Side-chain choices in a minibinder for an anti-sigma factor antagonist

An asparagine stands on a helix of the target, a polar amide next to a methionine and one turn from a leucine. The target is an anti-sigma factor antagonist from Nonomuraea, and the sequence shown may be one domain of it. The binder is a helical minibinder of 77 residues.

Target sequence: MELKVSTRSHAGQALVAIAGEIDLYTAPRLQSEFTRLLQDGPSRVVIDMSQVDFCDSTGMNVLLSALKRVRERGGQLEVAAPRPAVRKILQVTGLDSVFTVHEEVPEELLISEGS

Starting binder sequence: MEEFKDYFSEKDYNSTMDLAYEIIEKSYDKLYSVVENGGSFIEFLDIVEEDYPNERTGISAIVAMQLLKKEYKERNN

Modelled complex:
Amino acid sequence: MELKVSTRSHAGQALVAIAGEIDLYTAPRLQSEFTRLLQDGPSRVVIDMSQVDFCDSTGMNVLLSALKRVRERGGQLEVAAPRPAVRKILQVTGLDSVFTVHEEVPEELLISEGS
Amino acid sequence: MEEFKDYFSEKDYNSTMDLAYEIIEKSYDKLYSVVENGGSFIEFLDIVEEDYPNERTGISAIVAMQLLKKEYKERNN
């Protein structure tokens, strides 16, 4: 399944929207997108997972690697809107206590334009 | 661990567990000290990544920490 990643940044905060499946075959692309994003050094990264259907251990490792890079700079990496399957993986791995998990994307990251 | 196994392929689960046991064997004293002192997973992961800089260790580190927490609980029961 093809992975789609889009990123918006403003004032040191980044919203990364991921769609599709995160697995062995798609993880390198996601890793590359995080590597590029984190070179700019955002202090807060929120990952919108509302369109993620599947995430295995490879995908979770990519997210953990990104978390650690952000934390090395004193920042935070957060997860927003995980679907039930991904939410369950976060719970059984205990990652829901490692990431800040939001039920929906925080509104301050959606403030780009009125119409 | 049974819930964890249900959400990953058998190959993925086996490789994750193998690395977790290897992490524990090679870095036991440092990692157990983190557990013993009530340290965070991020403190634990920092140590794992220093000892295994070229591997994707995050999920295996979660498993390793869970195993050491169980050992700590059993020792202090």

All structures and binding effects here come from calculation, not from experiment. Each variant makes one or more replacements in the current lead, the best binder so far, and is compared with it. The starting design, which the calculation cannot place reliably on the target, is the first lead.

What does L45R do in the binder's third helix, where Leu45 has no dependable target contacts to inspect?

Prediction: The variant ranks worse and is dropped. Its placement is also uncertain, so contacts cannot explain the cost of trading a hydrophobic side chain for a charged one.

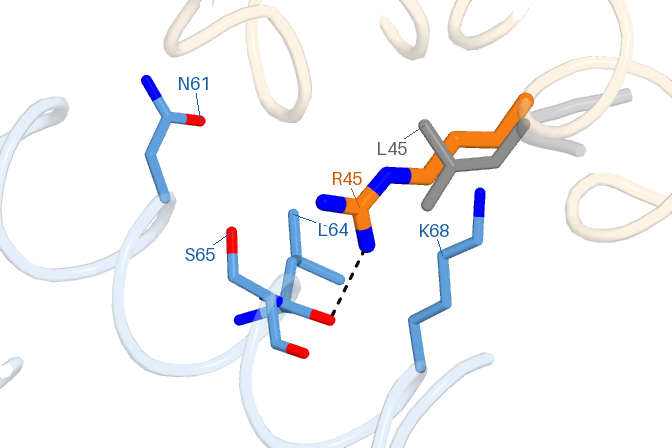
L45R near target Asn61, Leu64, Ser65 and Lys68, with the old side chain gray, the new one orange and target residues blue. The close-ups each come from a single predicted structure, whose polar contacts are dashed; the text counts only contacts that most of the models share.

How does E3Q fare in the first helix, where the partners of binder Glu3 are likewise unknown?

Prediction: Removing the negative charge is computed to be neutral. The binding geometry remains unresolved, and Glu3 stays.

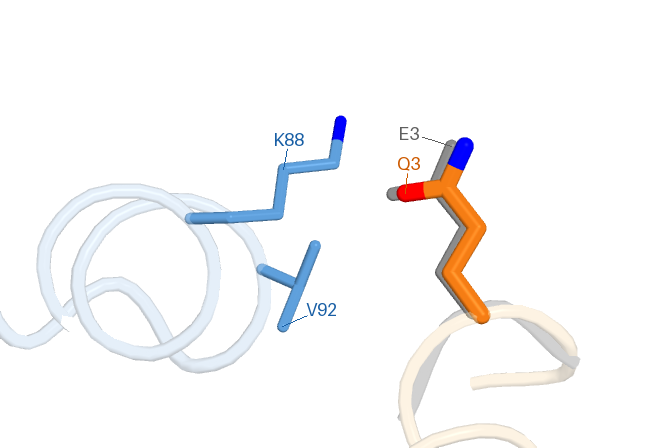
E3Q with target Lys88 and Val92.

What happens with F4L + I42F, which changes binder Phe4 in the first helix and Ile42 in the third, neither with assignable contacts?

Prediction: The pair is predicted to improve binding and becomes the current lead. The binder now has a defined position, with Leu4 against target Val92 and Phe42 against target Leu67, Arg71 and Val98. A better hydrophobic fit is the likely reason, though neither replacement can be credited alone.

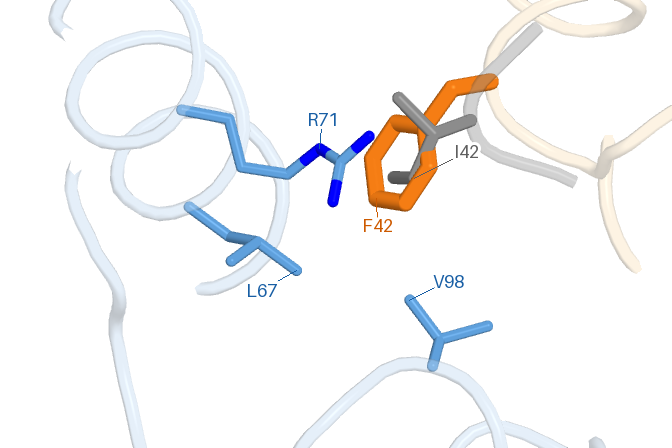
I42F with target Leu67, Arg71 and Val98.

Binder Glu3 rests on target Val92, while binder Leu45 only grazes target Lys68. What follows from E3D + L45G?

Prediction: The calculation disfavors the pair, which loses its defined placement and is set aside. Aspartate has less reach than glutamate, and glycine removes a side chain and tends to destabilize helices, so either could be responsible.

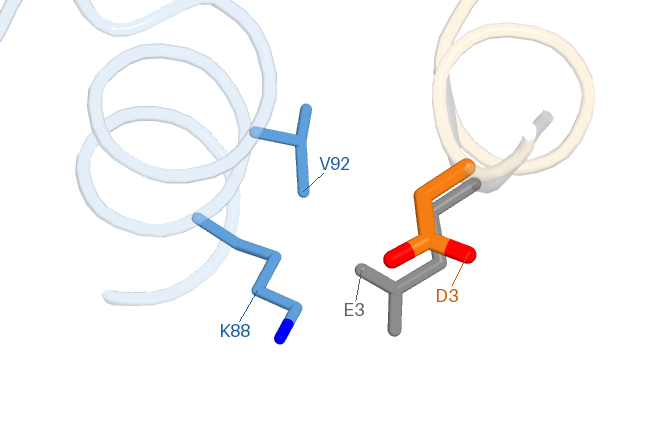
E3D with target Lys88 and Val92.

Glu55, in the binder's fourth helix, has no consistent partner on the target. What is the effect of E55D?

Prediction: The variant ranks about the same, and Glu55 is retained. Asp55 brushes target Asn61, and binder Asp12 loses its packing against target Ser57. Side-chain length at position 55 appears to matter little in this lead.

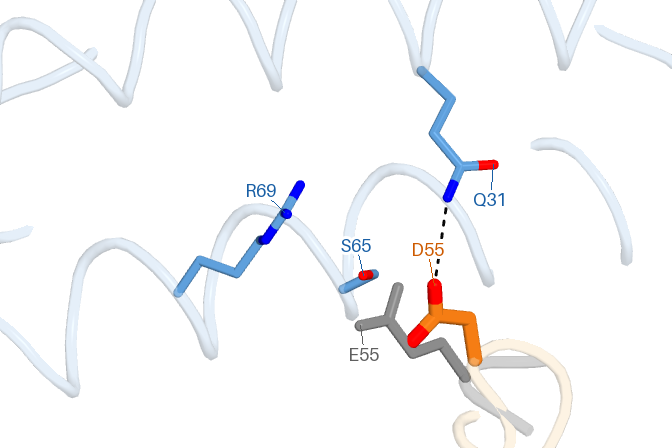
E55D with target Gln31, Ser65 and Arg69.

Phe8, in a binder loop, lies against target Asp56, Ser57 and Ile89. Glu49, in the binder's third helix, leans on target Lys68 and forms a salt bridge with it. How does F8R + E49D compare?

Prediction: This pair is predicted to be strongly deleterious and is discarded. No reliable arrangement of the complex remains. Losing the aromatic ring may undo the loop's packing, and the shorter acid may reach the lysine poorly, but the two effects cannot be separated.

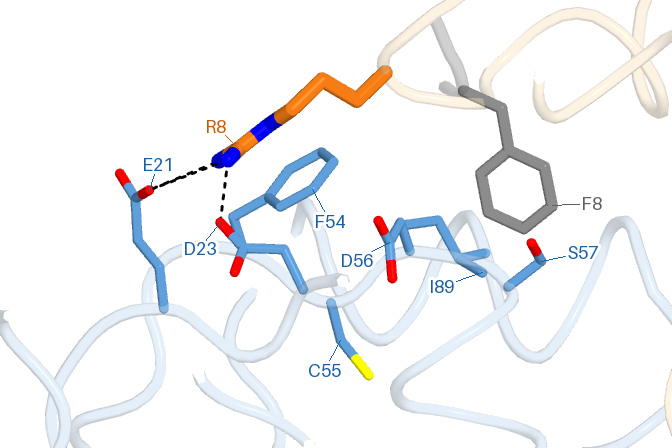
F8R with target residues including Cys55, Asp56, Ser57 and Ile89.

Asp12, in the binder's second helix, sits near the like-charged target Asp56 and hydrogen bonds to the side chain and backbone of target Ser57. Ile59, in the fourth helix, contacts target Ser57, Met60, Asn61, Leu64 and Leu95, and its backbone hydrogen bonds to Asn61. What does D12K + I59V do?

Prediction: The combination is computed to be unfavorable, leaves the binder's position uncertain and is not kept. Lysine might seem a natural partner for target Asp56, but lost hydrogen bonds or the smaller surface of valine could outweigh any attraction.

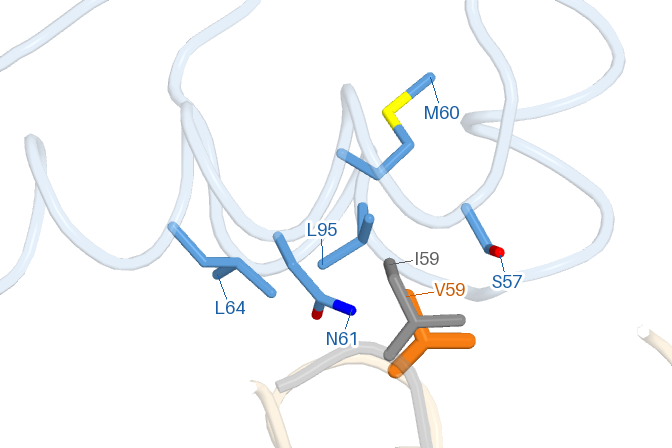
I59V with target Ser57, Met60, Asn61, Leu64 and Leu95.

What comes of L45F, which puts an aromatic ring where binder Leu45 makes glancing contact with target Lys68?

Prediction: Modelled binding is essentially unchanged, so Leu45 stays. Binder Phe45 and Phe42 both press against target Lys68, while binder Phe41 loses contact with target Val98. The gains and the loss may cancel.

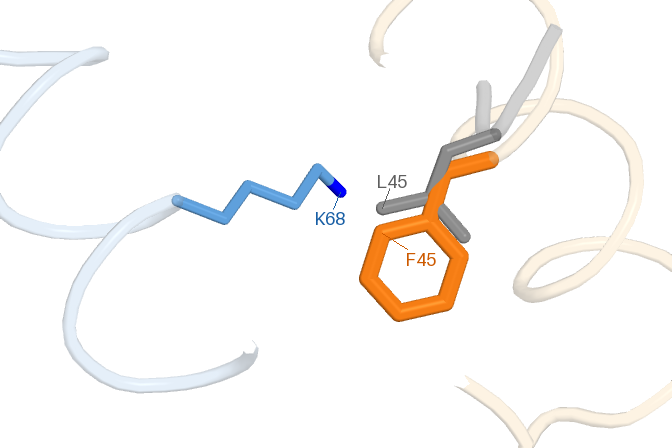
L45F with target Lys68.

Binder Phe8 covers target Asp56, Ser57 and Ile89, whereas Arg56, in the binder's fourth helix, just reaches target Thr58 and Asn61. Where does F8S + R56L rank?

Prediction: It ranks worse, cannot be placed with confidence and is dropped. Both variants that remove Phe8 fare poorly, which suggests that the ring matters, although each carries a second replacement.

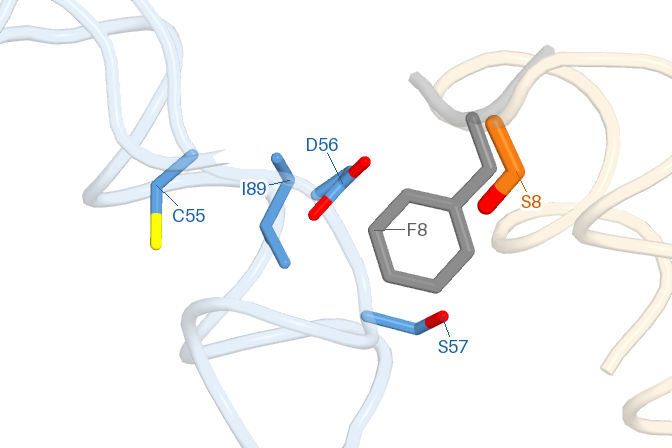
F8S with target Cys55, Asp56, Ser57 and Ile89.

Phe41, in the binder's third helix, sits against target Val98. What does F41L change?

Prediction: Leucine is favored by the calculation and enters the current lead. It keeps the Val98 contact, while binder Ile62 gains contact with target Leu64 and binder Ile59 loses its packing against target Asn61. A less bulky side chain may let the neighboring helices settle more comfortably on the target.

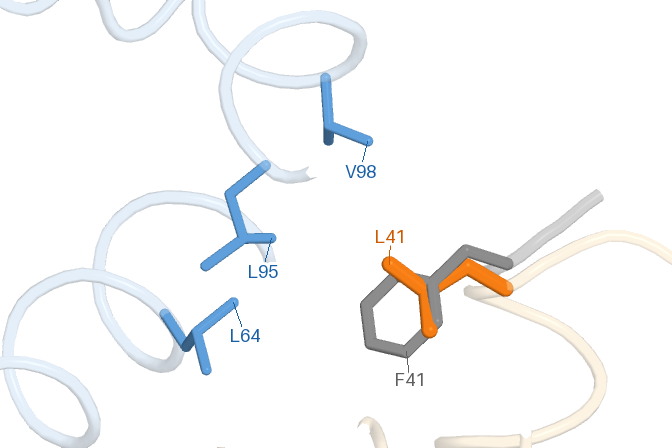
F41L with target Leu64, Leu95 and Val98.

Binder Asp12 still hydrogen bonds to both the backbone and the side chain of target Ser57, close to target Asp56. How does D12E, with the same charge and an extra methylene, perform?

Prediction: It is predicted to impair binding, and Asp12 is kept. Glu12 retains the bond to the serine side chain and remains near Asp56, but the backbone bond is gone. The shorter acid probably has the geometry this spot needs.

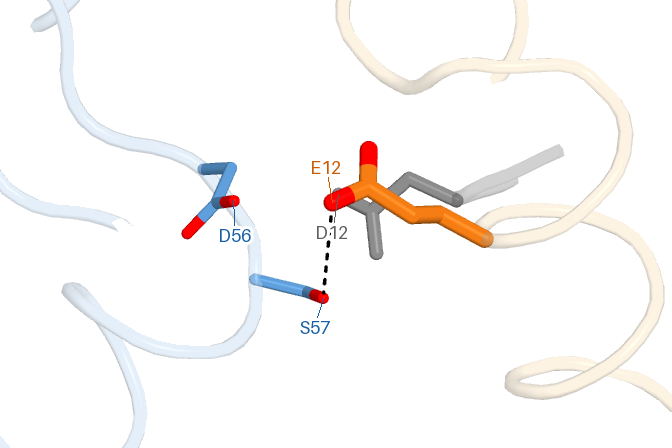
D12E with target Asp56 and Ser57.

In the current lead, binder Arg56 hydrogen bonds through its backbone to target Asn61. What is the result of R56K?

Prediction: The replacement is predicted to be neutral and is not adopted. Lys56 makes the same bond, as is reasonable for an interaction that uses only the binder's main chain.

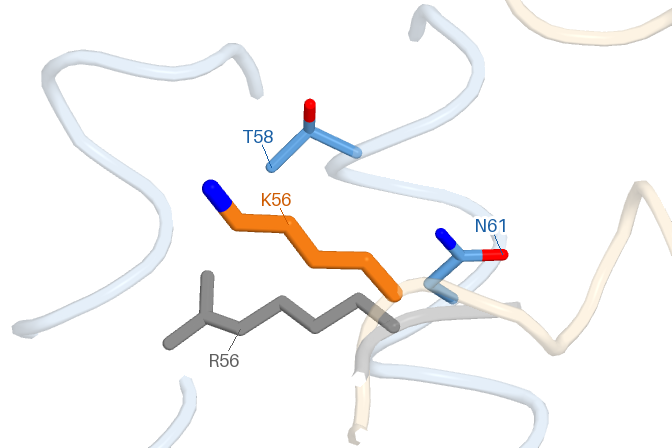
R56K with target Thr58 and Asn61.

Asn54, in the binder's fourth helix, makes no lasting contact with the target. How does N54V fare?

Prediction: The change is computed to be favorable and is carried forward. Val54 nestles against target Leu64 and Ser65. Binder Tyr7 also meets target Val92, and the backbone of binder Gly58 bonds to target Asn61, although binder Glu49 comes near the like charge of target Glu72. Covering the leucine with a nonpolar side chain plausibly accounts for the gain.

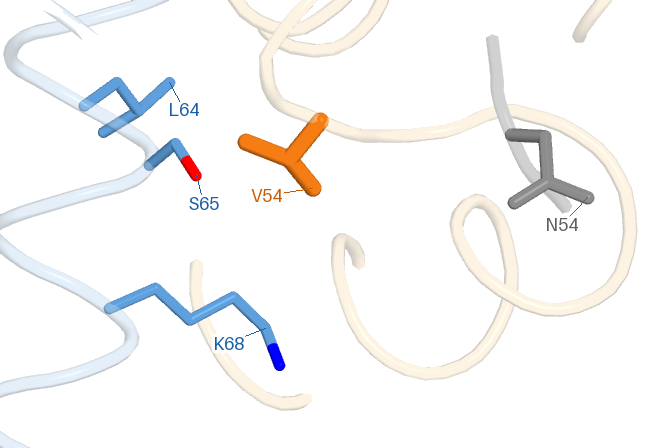
N54V with target Leu64, Ser65 and Lys68, the old binder superimposed on the new pose.

What happens with T57A, farther along the same helix, where binder Thr57 only skims target Asn61?

Prediction: Alanine is predicted to be beneficial and joins the current lead. Its own contact with Asn61 is still marginal, but binder Glu55 gains a hydrogen bond to target Ser65, and binder Ile59 gains packing against target Ser57. The effect may be indirect, since alanine is smaller than threonine and suits a helix better.

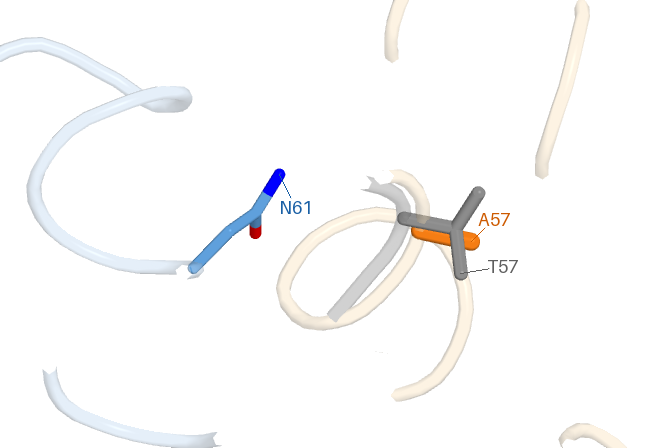
T57A with target Asn61.

Binder Arg56 continues to meet target Asn61 through its backbone. What does reversing its charge with R56E do?

Prediction: The calculation shows no real preference, and Arg56 remains. Glu56 preserves the backbone bond. With arginine, lysine and glutamate all comparable, charge seems unimportant at this position.

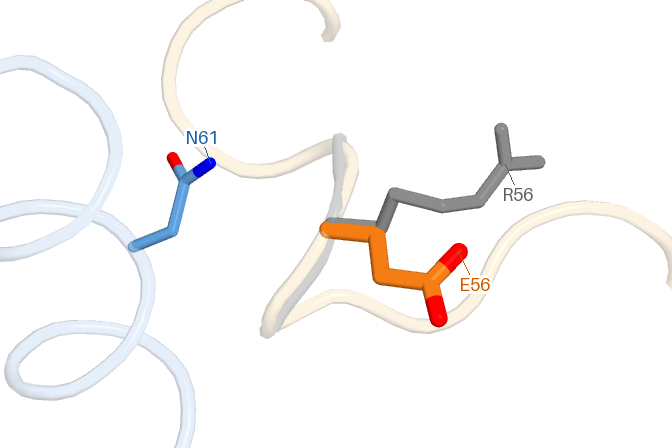
R56E with target Asn61.

Binder Ile59 lies against target Ser57 and Met60, with its backbone bonded to target Asn61. How does I59E compare?

Prediction: The variant ranks far worse and is rejected. Glu59 keeps the backbone bond and the Ser57 contact but touches target Thr93 in place of Met60, and binder Asp12 loses its bond to the backbone of target Ser57. Pulling a carboxylate out of water into largely nonpolar surroundings is probably costly.

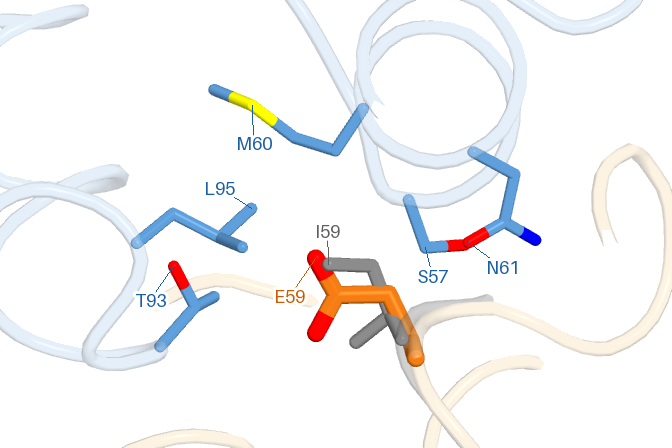
I59E with target Ser57, Met60, Asn61, Thr93 and Leu95.

What is the effect of V54Q, given that binder Val54 rests on target Leu64 and Ser65?

Prediction: Glutamine is disfavored by the calculation, so Val54 stays. Gln54 touches the same residues and adds a hydrogen bond to the Leu64 backbone, while the backbone of binder Glu55 bonds to target Asn61. However, binder Phe42 parts from target Lys68, and binder Ile59 from target Ser57. The extra hydrogen bonds apparently do not repay the lost packing and the burial of an amide.

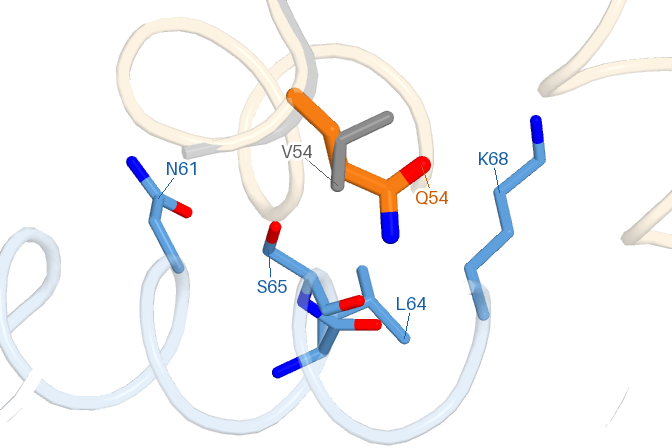
V54Q with target Asn61, Leu64, Ser65 and Lys68.

What follows from I59M, which puts an unbranched chain where binder Ile59 touches target Ser57 and Met60?

Prediction: Methionine is computed to be neutral and is not taken up. It keeps those contacts and the backbone bond to target Asn61, and it also reaches target Leu64. Meanwhile binder Leu45 loses contact with Leu64, and binder Glu55 loses its bond to target Ser65. Set beside the glutamate result, this suggests that nonpolar character matters more here than exact shape.

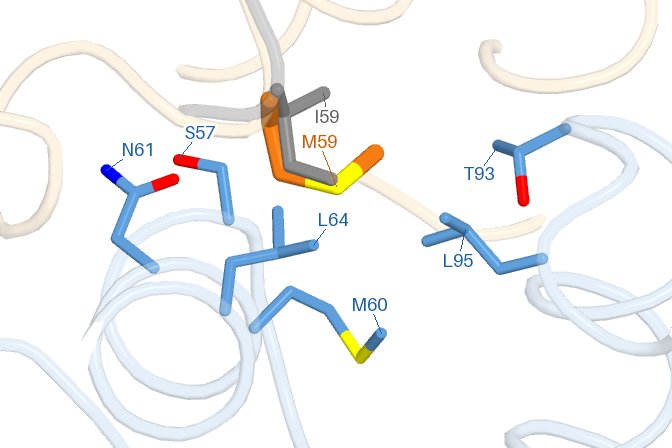
I59M with target residues including Ser57, Met60, Asn61 and Leu64.

Binder Leu41 is in contact with target Val98. Where does L41K rank?

Prediction: It ranks about level with the current lead, which keeps Leu41. Lys41 trades the Val98 contact for a hydrogen bond to target Ser97. Binder Glu55 gains packing against target Ser65, while binder Ile59 and Ile62 lose theirs against target Ser57 and Leu64, respectively. Position 41 may lie near enough to the rim for a flexible chain to find a polar partner.

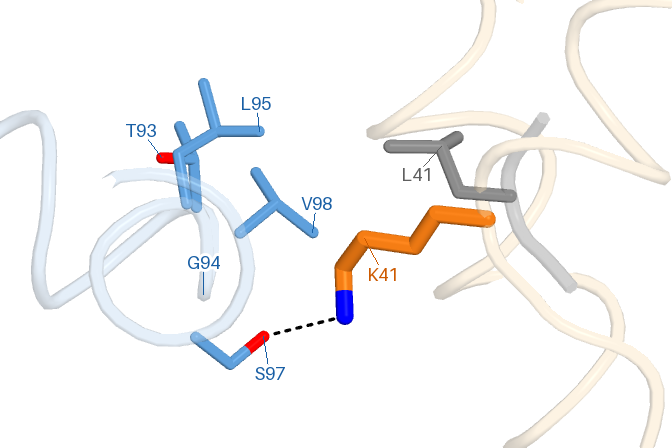
L41K with target Thr93, Gly94, Leu95, Ser97 and Val98.

The best design overall carries F4L + F41L + I42F + N54V + T57A. It ranks far better than the starting design, and its interface is predicted with confidence.

Final binder sequence: MEELKDYFSEKDYNSTMDLAYEIIEKSYDKLYSVVENGGSLFEFLDIVEEDYPVERAGISAIVAMQLLKKEYKERNN

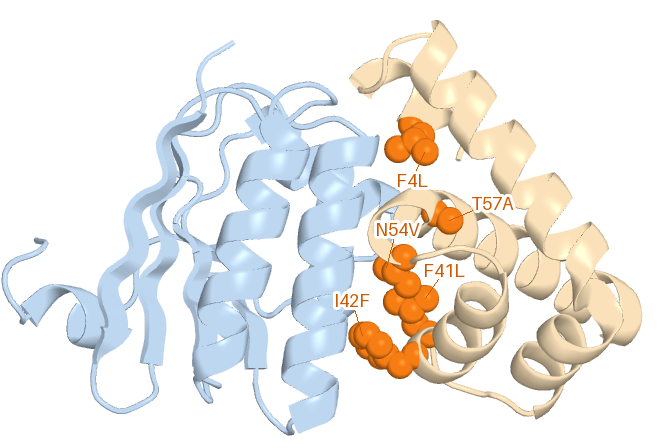
The whole final complex, with the target pale blue, the binder pale orange and the side chains that differ from the start as orange spheres.

What does this target want from a binder? The predictions favor nonpolar cover for its helical face. Binder position 59 suits isoleucine or methionine against target Met60, and position 54 prefers valine to asparagine or glutamine beside target Leu64. Binder Leu45 and Ile62 also contact that leucine, and position 45 tolerates phenylalanine. Near target Val98, position 41 does better with leucine than with phenylalanine, and lysine is comparable to leucine. The favored design places binder Phe42 against target Leu67, Lys68, Arg71 and Val98, and binder Phe8 against target Asp56, Ser57 and Ile89, though support for both rings comes only from paired replacements.

Polar contacts complete the modelled interface. Binder position 12 favors aspartate, which bonds to both the side chain and backbone of target Ser57. Target Asn61 is met by the backbone of binder residues 56, 58 and 59, with either charge accepted at 56 and alanine preferred to threonine at 57. Binder Asp46 and Glu49 form salt bridges with target Lys68, and Glu49 also pairs with target Arg69.

Among single replacements, the predictions argue most strongly against glutamate at binder position 59. They also disfavor a longer acid at 12, an amide at 54 and, with less structural support, arginine at 45. Removing the ring at 8 or placing glycine at 45 looks risky, and an added hydrogen bond is no reason by itself to give up nonpolar packing.